The target is mycoredoxin from Actinomycetota.

Target sequence: MRLAGDMSAFTMYTTPWCGFCFRLKGQLKREKIDFDEVNIEAQPDAAELVAKINNGNQTVPTLVFSDGSSMTNPSVREVTAKLATL

Starting nanobody, numbered sequentially along the chain: QVQLVESGGGVVQPGRSLRLSCAASGFTFGVIKLGWYRQAPGKQRELVASILIIDGTTNYADSVKGRFTISRDNSKNTMYLQMNSLKPEDTAVYYCATLISEPGGVTIYWGQGTQVTVSS

Folding the sequences together gives this model.
């Protein structure tokens, strides 16, 4: 349960051993950007959501933002640009 | 299209062995990891055993170390899970999976699953 007004701007769906995920997470952490992370290997519901976003493919990293929009395998610059609009 | 088909599941008594097979087709270059996962009723899916393609490193869940062995036939697109000394807590649907690097990201592909039931 989250406190009122304390919400992550996005959730990142990942797997272990995903090089794109590892790099993007590292870049976001260096920028001090907080996010929730969900490992889709362990959670079939999350994997199904990712597949719906990605035309049937369980492709990661996939980010889902608080406004309901999503990005698949974005650059850190794309993520920060999106966050500026929220 | 990547396709994974498991076989070898069944019902066995505690202490017995089973060998699962996973036949794979449609591979392109970029395979990162091959693995076996399991999901018991009401529980989250968990990694049981994996092989990293780059160096052959294997990994096992603590609960199966010393009892289960993952292997691969390099001349075939077939992966195996040898399950010895089976216990009731090993009861689950077992899935094979592959993790593939593609231009748009990393994609996980799953087989349909095979039921393993260990009961006295």

All structures and outcomes described here are computed predictions, and none has been measured in an experiment.

What happens when the binder's threonine 107, in the CDR3 loop, changes to leucine?

Result: The variant is predicted to bind far worse, so the start remains the working design. Thr107 rests against the target's Gln58 and hydrogen-bonds to its Thr59, whereas the leucine variant has no reliable placement on the target. Leucine is larger and lacks a hydroxyl, so both fit and hydrogen bonding may suffer.

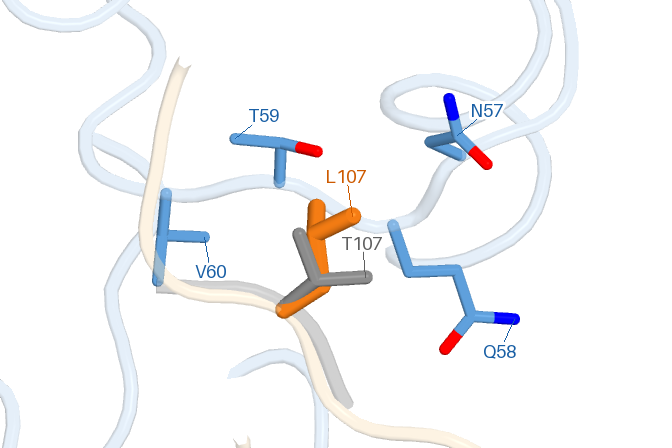
Threonine 107 to leucine, overlaid on the working design's pose, with the old side chain gray, the new one orange and target residues Asn57 to Val60 blue. These views use one predicted model apiece and draw its polar contacts as dashes; only those that persist from model to model count as bonds in the text.

How does the binder fare with leucine 52 to valine in CDR2 and glycine 104 to glutamate in CDR3?

Result: The pair is predicted to be harmless but brings no gain, and it is not kept. Valine still lies against the target's Trp17, as leucine does. Glu104 loses the glycine's backbone hydrogen bond to target Asn73 and only grazes the surface, which suggests that this bond is dispensable.

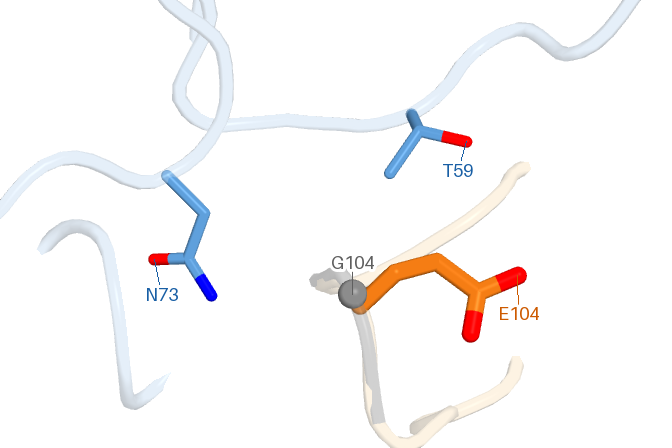
Glycine 104 to glutamate, with target Thr59 and Asn73.

What does isoleucine 108 to asparagine do in CDR3?

Result: Predicted binding is much worse, and isoleucine stays. Ile108 sits against the target's Glu41 and Gln58 and forms a backbone-to-backbone hydrogen bond with the latter. With asparagine, no convincing complex emerges. Since asparagine offers the same backbone groups, the isoleucine side chain probably matters through its shape and nonpolar bulk.

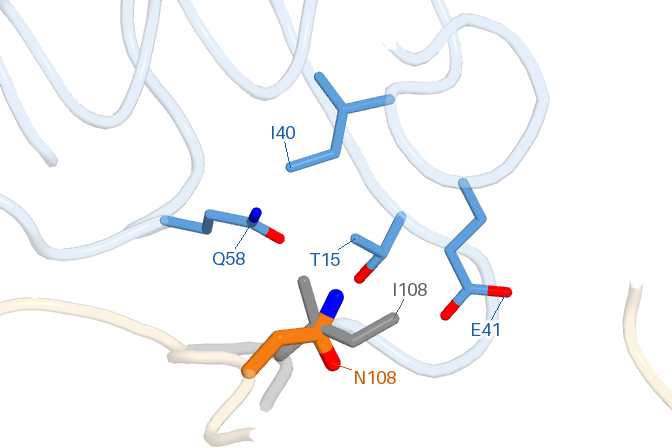
Isoleucine 108 to asparagine, among target Thr15, Ile40, Glu41 and Gln58.

What follows from leucine 52 to serine together with glycine 105 to isoleucine in CDR3?

Result: This variant is predicted to bind worse and is set aside. Ile105 presses on the target's Thr59 and Asn73, which glycine hardly reaches, but the small, polar Ser52 loses contact with target Trp17. Elsewhere, binder Arg45 gains a hydrogen bond to the backbone of target Glu41, while binder Lys33 loses its salt bridge to that residue. The binder's Leu99 and Val106 also lose their packing against target Thr15 and Phe20, respectively. Either substitution could be responsible.

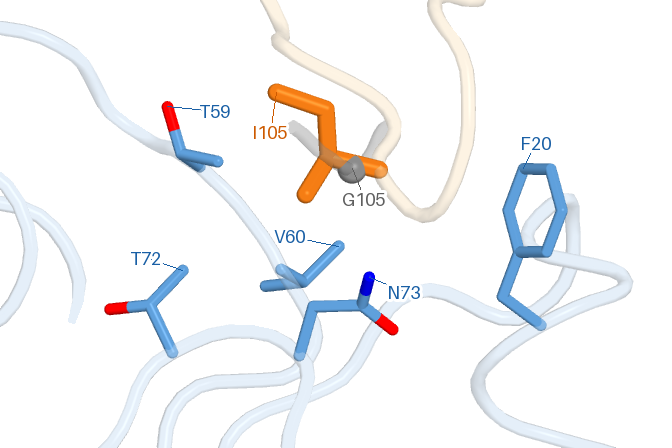
Glycine 105 to isoleucine, with target Phe20, Thr59, Val60, Thr72 and Asn73.

Suppose both neighbouring glycines change, glycine 104 to aspartate and glycine 105 to lysine. What then?

Result: The combination is predicted to be very harmful, and both glycines remain. In the working design, Gly104 bonds through its backbone to target Asn73, and Gly105 skims target Phe20, Thr59, Val60 and Asn73. The variant cannot be placed with confidence. Two charged side chains may crowd the interface or restrict the bends available to the loop.

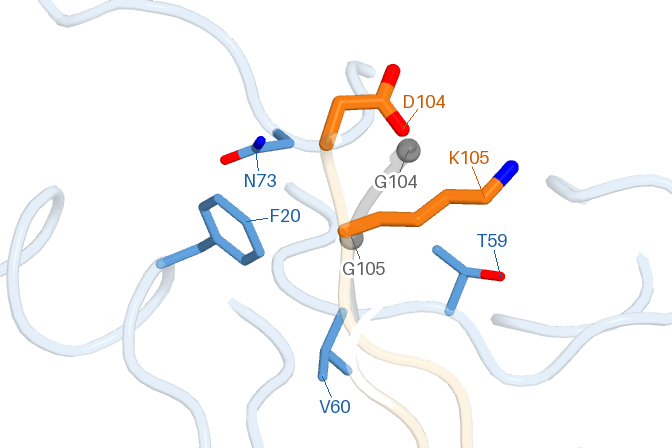
Glycine 104 to aspartate and glycine 105 to lysine, with target Phe20, Thr59, Val60 and Asn73.

And what of glycine 105 to tyrosine on its own?

Result: It is predicted to bind far worse and is dropped. The glycine's light contacts give way to a complex with no dependable arrangement. This single substitution shows that position 105 is sensitive in itself, perhaps because there is little room for a large side chain or because the loop needs glycine's flexibility.

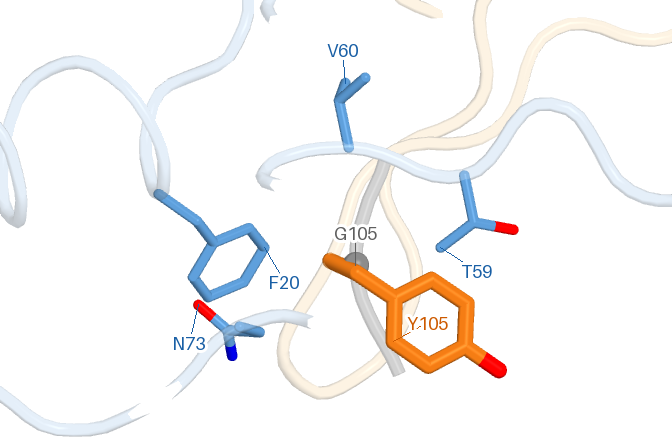
Glycine 105 to tyrosine, near target Phe20, Thr59, Val60 and Asn73.

In CDR1, what is the effect of lysine 33 to phenylalanine?

Result: The variant is predicted to bind better and becomes the working design. Lys33 lies against the target's Trp17 and forms a salt bridge with its Glu41. Phenylalanine gives up the bridge and keeps the Trp17 contact, where an aromatic ring plausibly suits the broad indole better than a flexible, charged chain does. Meanwhile, the backbone hydrogen bond to target Asn73 passes from binder Gly104 to Pro103, and binder Leu99 loses its packing against target Thr15.

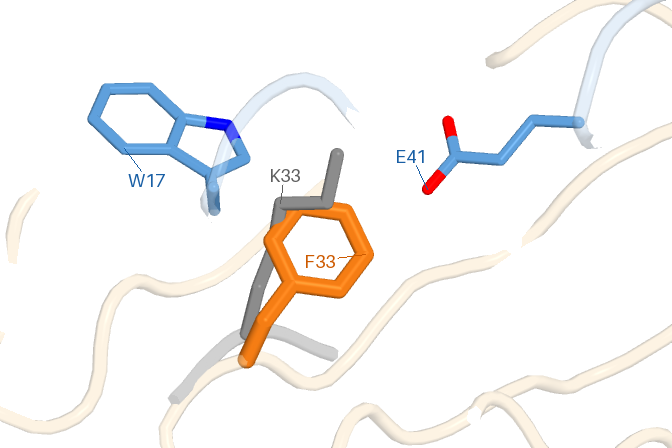
Lysine 33 to phenylalanine, with target Trp17 and Glu41.

With Phe33 in place, how do glycine 104 to leucine and isoleucine 108 to threonine perform?

Result: Together they are predicted to be strongly harmful, so neither is adopted. Gly104 now only brushes the target, while Ile108 still holds against target Glu41 and Gln58. The variant's contacts are too uncertain to read. A smaller, more polar residue at 108 is the likelier cause, given the asparagine result, though Leu104 may contribute.

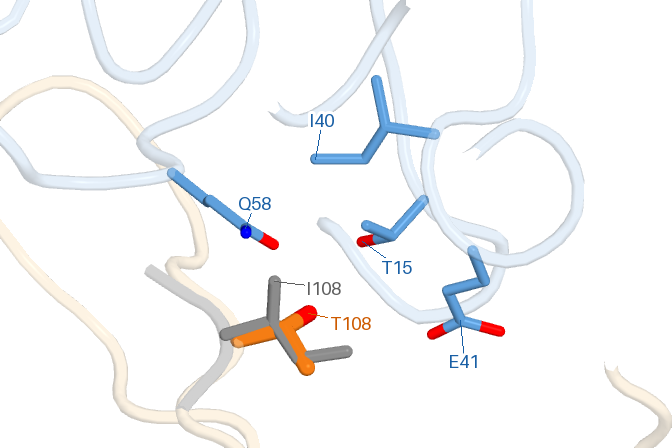
Isoleucine 108 to threonine, overlaid on the working design's pose, with target Thr15, Ile40, Glu41 and Gln58.

What comes of valine 106 to tyrosine in CDR3?

Result: Binding is predicted to be worse, and valine is retained. Val106 nestles against the target's Cys18 and Phe20 and pairs its backbone with that of target Val60. Tyrosine keeps all this and adds packing against target Gly19 and a hydrogen bond to its backbone. However, binder Pro103 loses its bond to target Asn73, so the large ring may be accommodated at a cost to the rest of the loop.

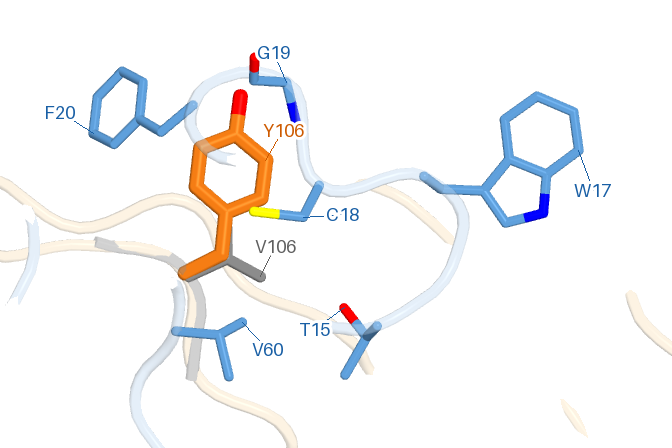
Valine 106 to tyrosine, with target residues including Cys18, Gly19, Phe20 and Val60.

How does the design respond to threonine 107 to glutamine?

Result: The substitution is predicted to be very harmful and is not kept. Threonine's contacts with target Gln58 and Thr59 have no trustworthy counterpart, because the variant's position is uncertain. Glutamine can also form hydrogen bonds, so polarity alone seems insufficient. The site appears to favor threonine's short, branched shape.

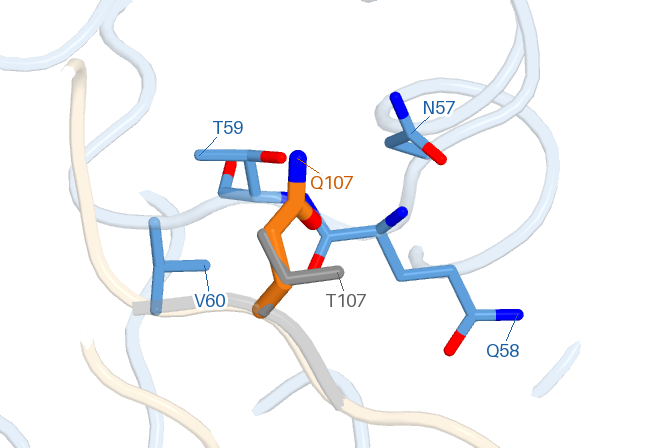
Threonine 107 to glutamine, overlaid on the working design's pose, with target Asn57 to Val60.

What if valine 106 to leucine is paired with threonine 107 to serine?

Result: This variant is predicted to bind much worse, leaving the working design unchanged. The original pair contacts target Cys18, Phe20 and Gln58 to Val60, but the new pair yields no credible binding arrangement. Leucine stays nonpolar and serine keeps a hydroxyl, yet both lose the branch next to the backbone that favors an extended chain. That may matter, although their effects cannot be separated.

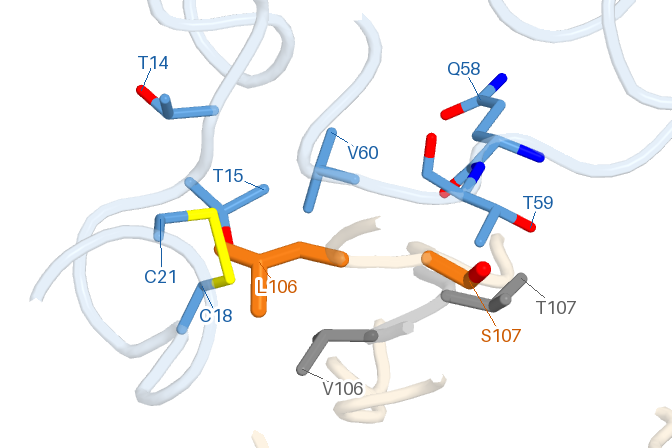
Valine 106 to leucine and threonine 107 to serine, overlaid on the working design's pose, with target residues including Cys18, Gln58, Thr59 and Val60.

What do threonine 28 to isoleucine in CDR1 and glutamate 102 to serine in CDR3 bring?

Result: The pair is predicted to be helpful, and both enter the working design. Position 28 makes no lasting contact with the target before or after, and position 102 only grazes target Phe20 in either form. The contacts do not explain the gain or show which substitution supplies it.

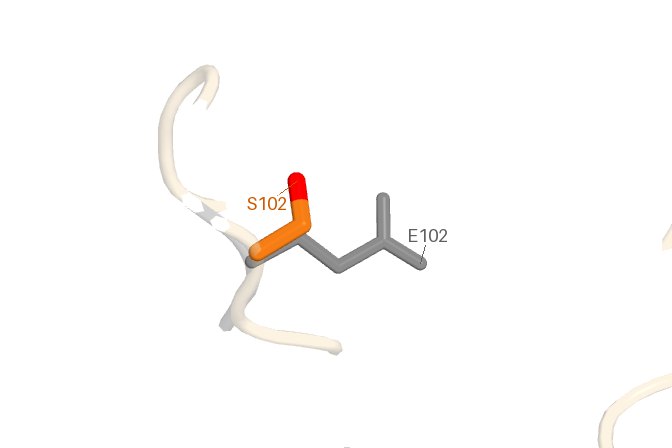
Glutamate 102 to serine, with no target residue near enough to be drawn.

How does leucine 52 to phenylalanine work out alongside valine 106 to leucine?

Result: Far worse binding is predicted, and both are discarded. Leu52 meets target Trp17 and Val106 meets target Cys18 and Phe20, whereas the variant has no well-defined placement. Leu106 now appears in two heavily penalized variants, which casts suspicion on it, but it is never changed alone and the bulk of Phe52 could also count.

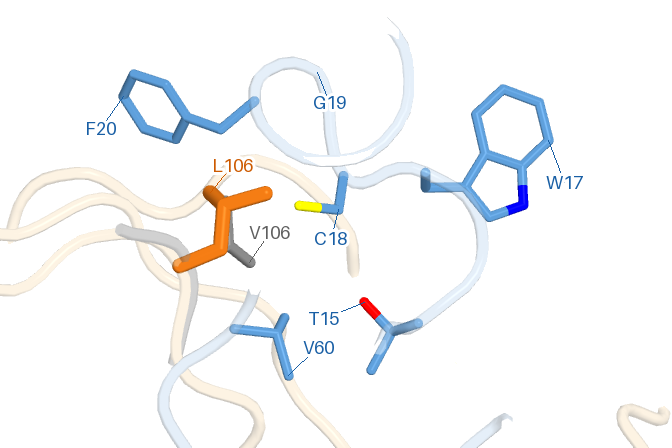
Valine 106 to leucine, overlaid on the working design's pose, with target residues including Trp17, Cys18, Phe20 and Val60.

What is the outcome of isoleucine 108 to valine?

Result: It is predicted to be highly harmful, so Ile108 stays. Valine is also branched and nonpolar and is just one carbon smaller, yet the arrangement against target Glu41 and Gln58 is no longer predicted with confidence. The position seems to need isoleucine's full reach as well as its nonpolar character.

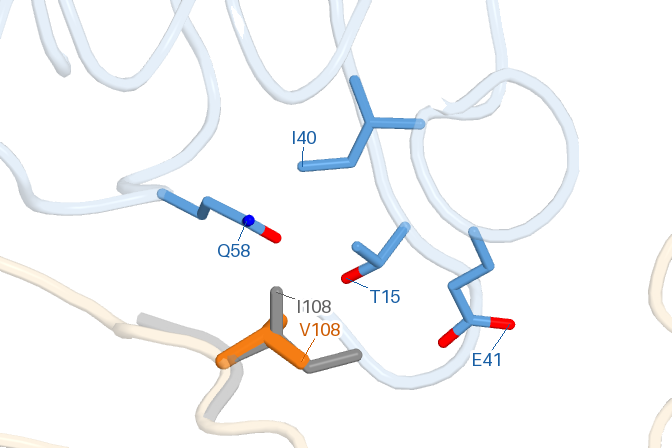
Isoleucine 108 to valine, overlaid on the working design's pose, with target Thr15, Ile40, Glu41 and Gln58.

What happens with leucine 52 to isoleucine and glycine 104 to glutamine?

Result: The variant is predicted to bind better and takes over as the working design. Ile52 leans on target Trp17 as leucine does, and Gln104, like glycine, only skims target Thr59, Thr72 and Asn73. These unchanged contacts offer no clear reason for the improvement.

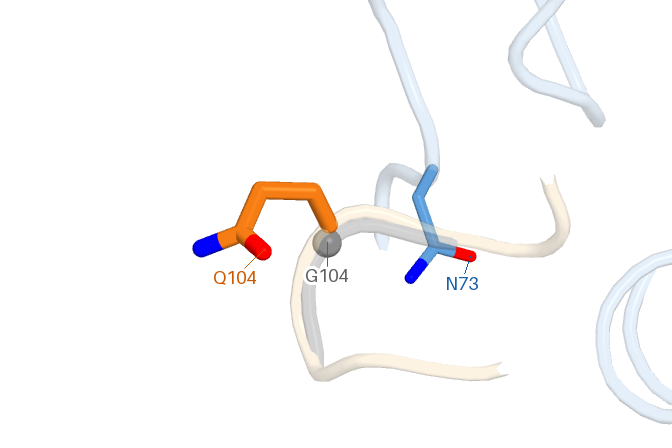
Glycine 104 to glutamine, beside target Asn73.

From there, what is the effect of isoleucine 52 to leucine with serine 101 to threonine in CDR3?

Result: Predicted binding is about the same, and the working design stands. Either residue at 52 lies against target Trp17, and either residue at 101 makes only glancing contact with target Phe20. Threonine's extra methyl group apparently finds little to do there.

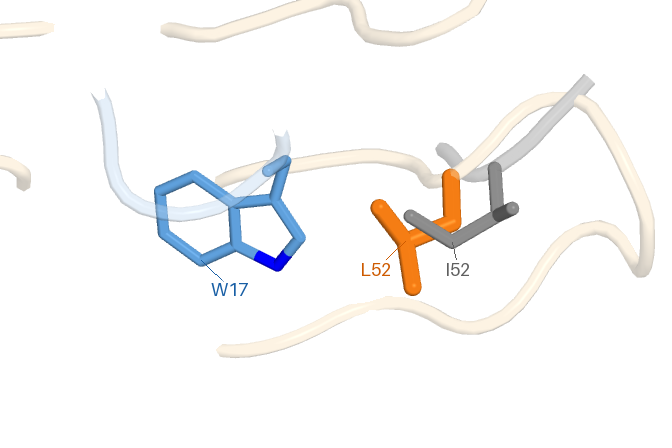
Isoleucine 52 to leucine, with target Trp17.

And if isoleucine 52 to leucine comes instead with tyrosine 109 to phenylalanine in CDR3?

Result: The pair is predicted to be neutral and is not carried forward. The contact with target Trp17 persists, and residue 109 brushes target Asn57 with or without its hydroxyl, while binder Thr107 gains packing against Asn57. Leucine has now returned twice without evident cost, hinting that Gln104 supplies the earlier gain, though no variant isolates it.

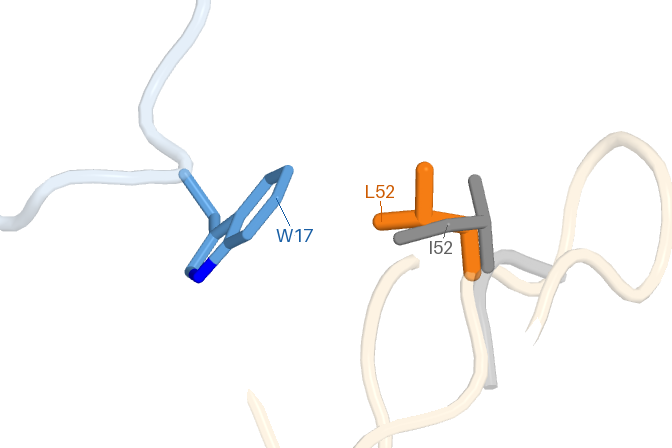
Isoleucine 52 to leucine in this variant, beside target Trp17.

The best design overall is predicted to bind far better than the start, with a confidently modelled interface. It carries threonine 28 to isoleucine, lysine 33 to phenylalanine, leucine 52 to isoleucine, glutamate 102 to serine and glycine 104 to glutamine.

Final sequence: QVQLVESGGGVVQPGRSLRLSCAASGFIFGVIFLGWYRQAPGKQRELVASIIIIDGTTNYADSVKGRFTISRDNSKNTMYLQMNSLKPEDTAVYYCATLISSPQGVTIYWGQGTQVTVSS

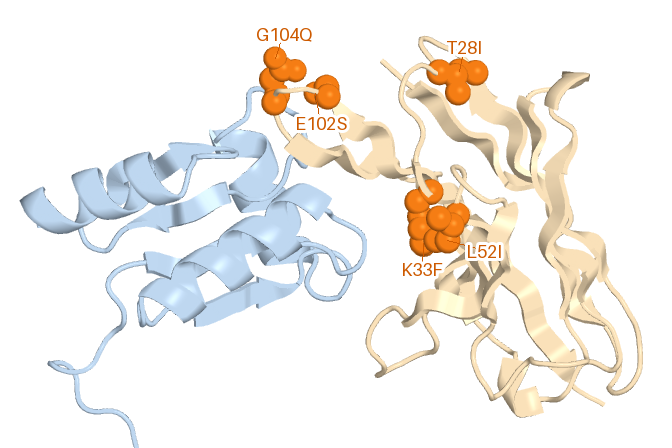
The whole final complex, with the target pale blue, the binder pale orange and side chains that differ from the start as orange spheres.

The predictions favor a binder whose CDR3 runs closely along the target's Gln58 to Val60, held by backbone hydrogen bonds and precisely sized side chains. That means a compact valine at 106 against target Cys18 and Phe20, threonine at 107 bonding to target Thr59, and isoleucine at 108 against target Glu41, with glycine just before them at 105. The binder's Pro103 backbone bonds to target Asn73, and its framework residues Tyr37 and Trp110 bond to target Glu41 and Gln58, though no variant tests these three.

Around the target's Trp17, the predictions favor nonpolar packing from the binder's Phe33, Leu99 and an aliphatic residue such as isoleucine or leucine at 52, even at the price of a salt bridge. Binder positions 28, 101, 102, 104 and 109 touch the target lightly or not at all and appear to leave more room for change. The substitutions to avoid are those that add bulk at 105 or alter size and branching at 106 to 108, however conservative they look.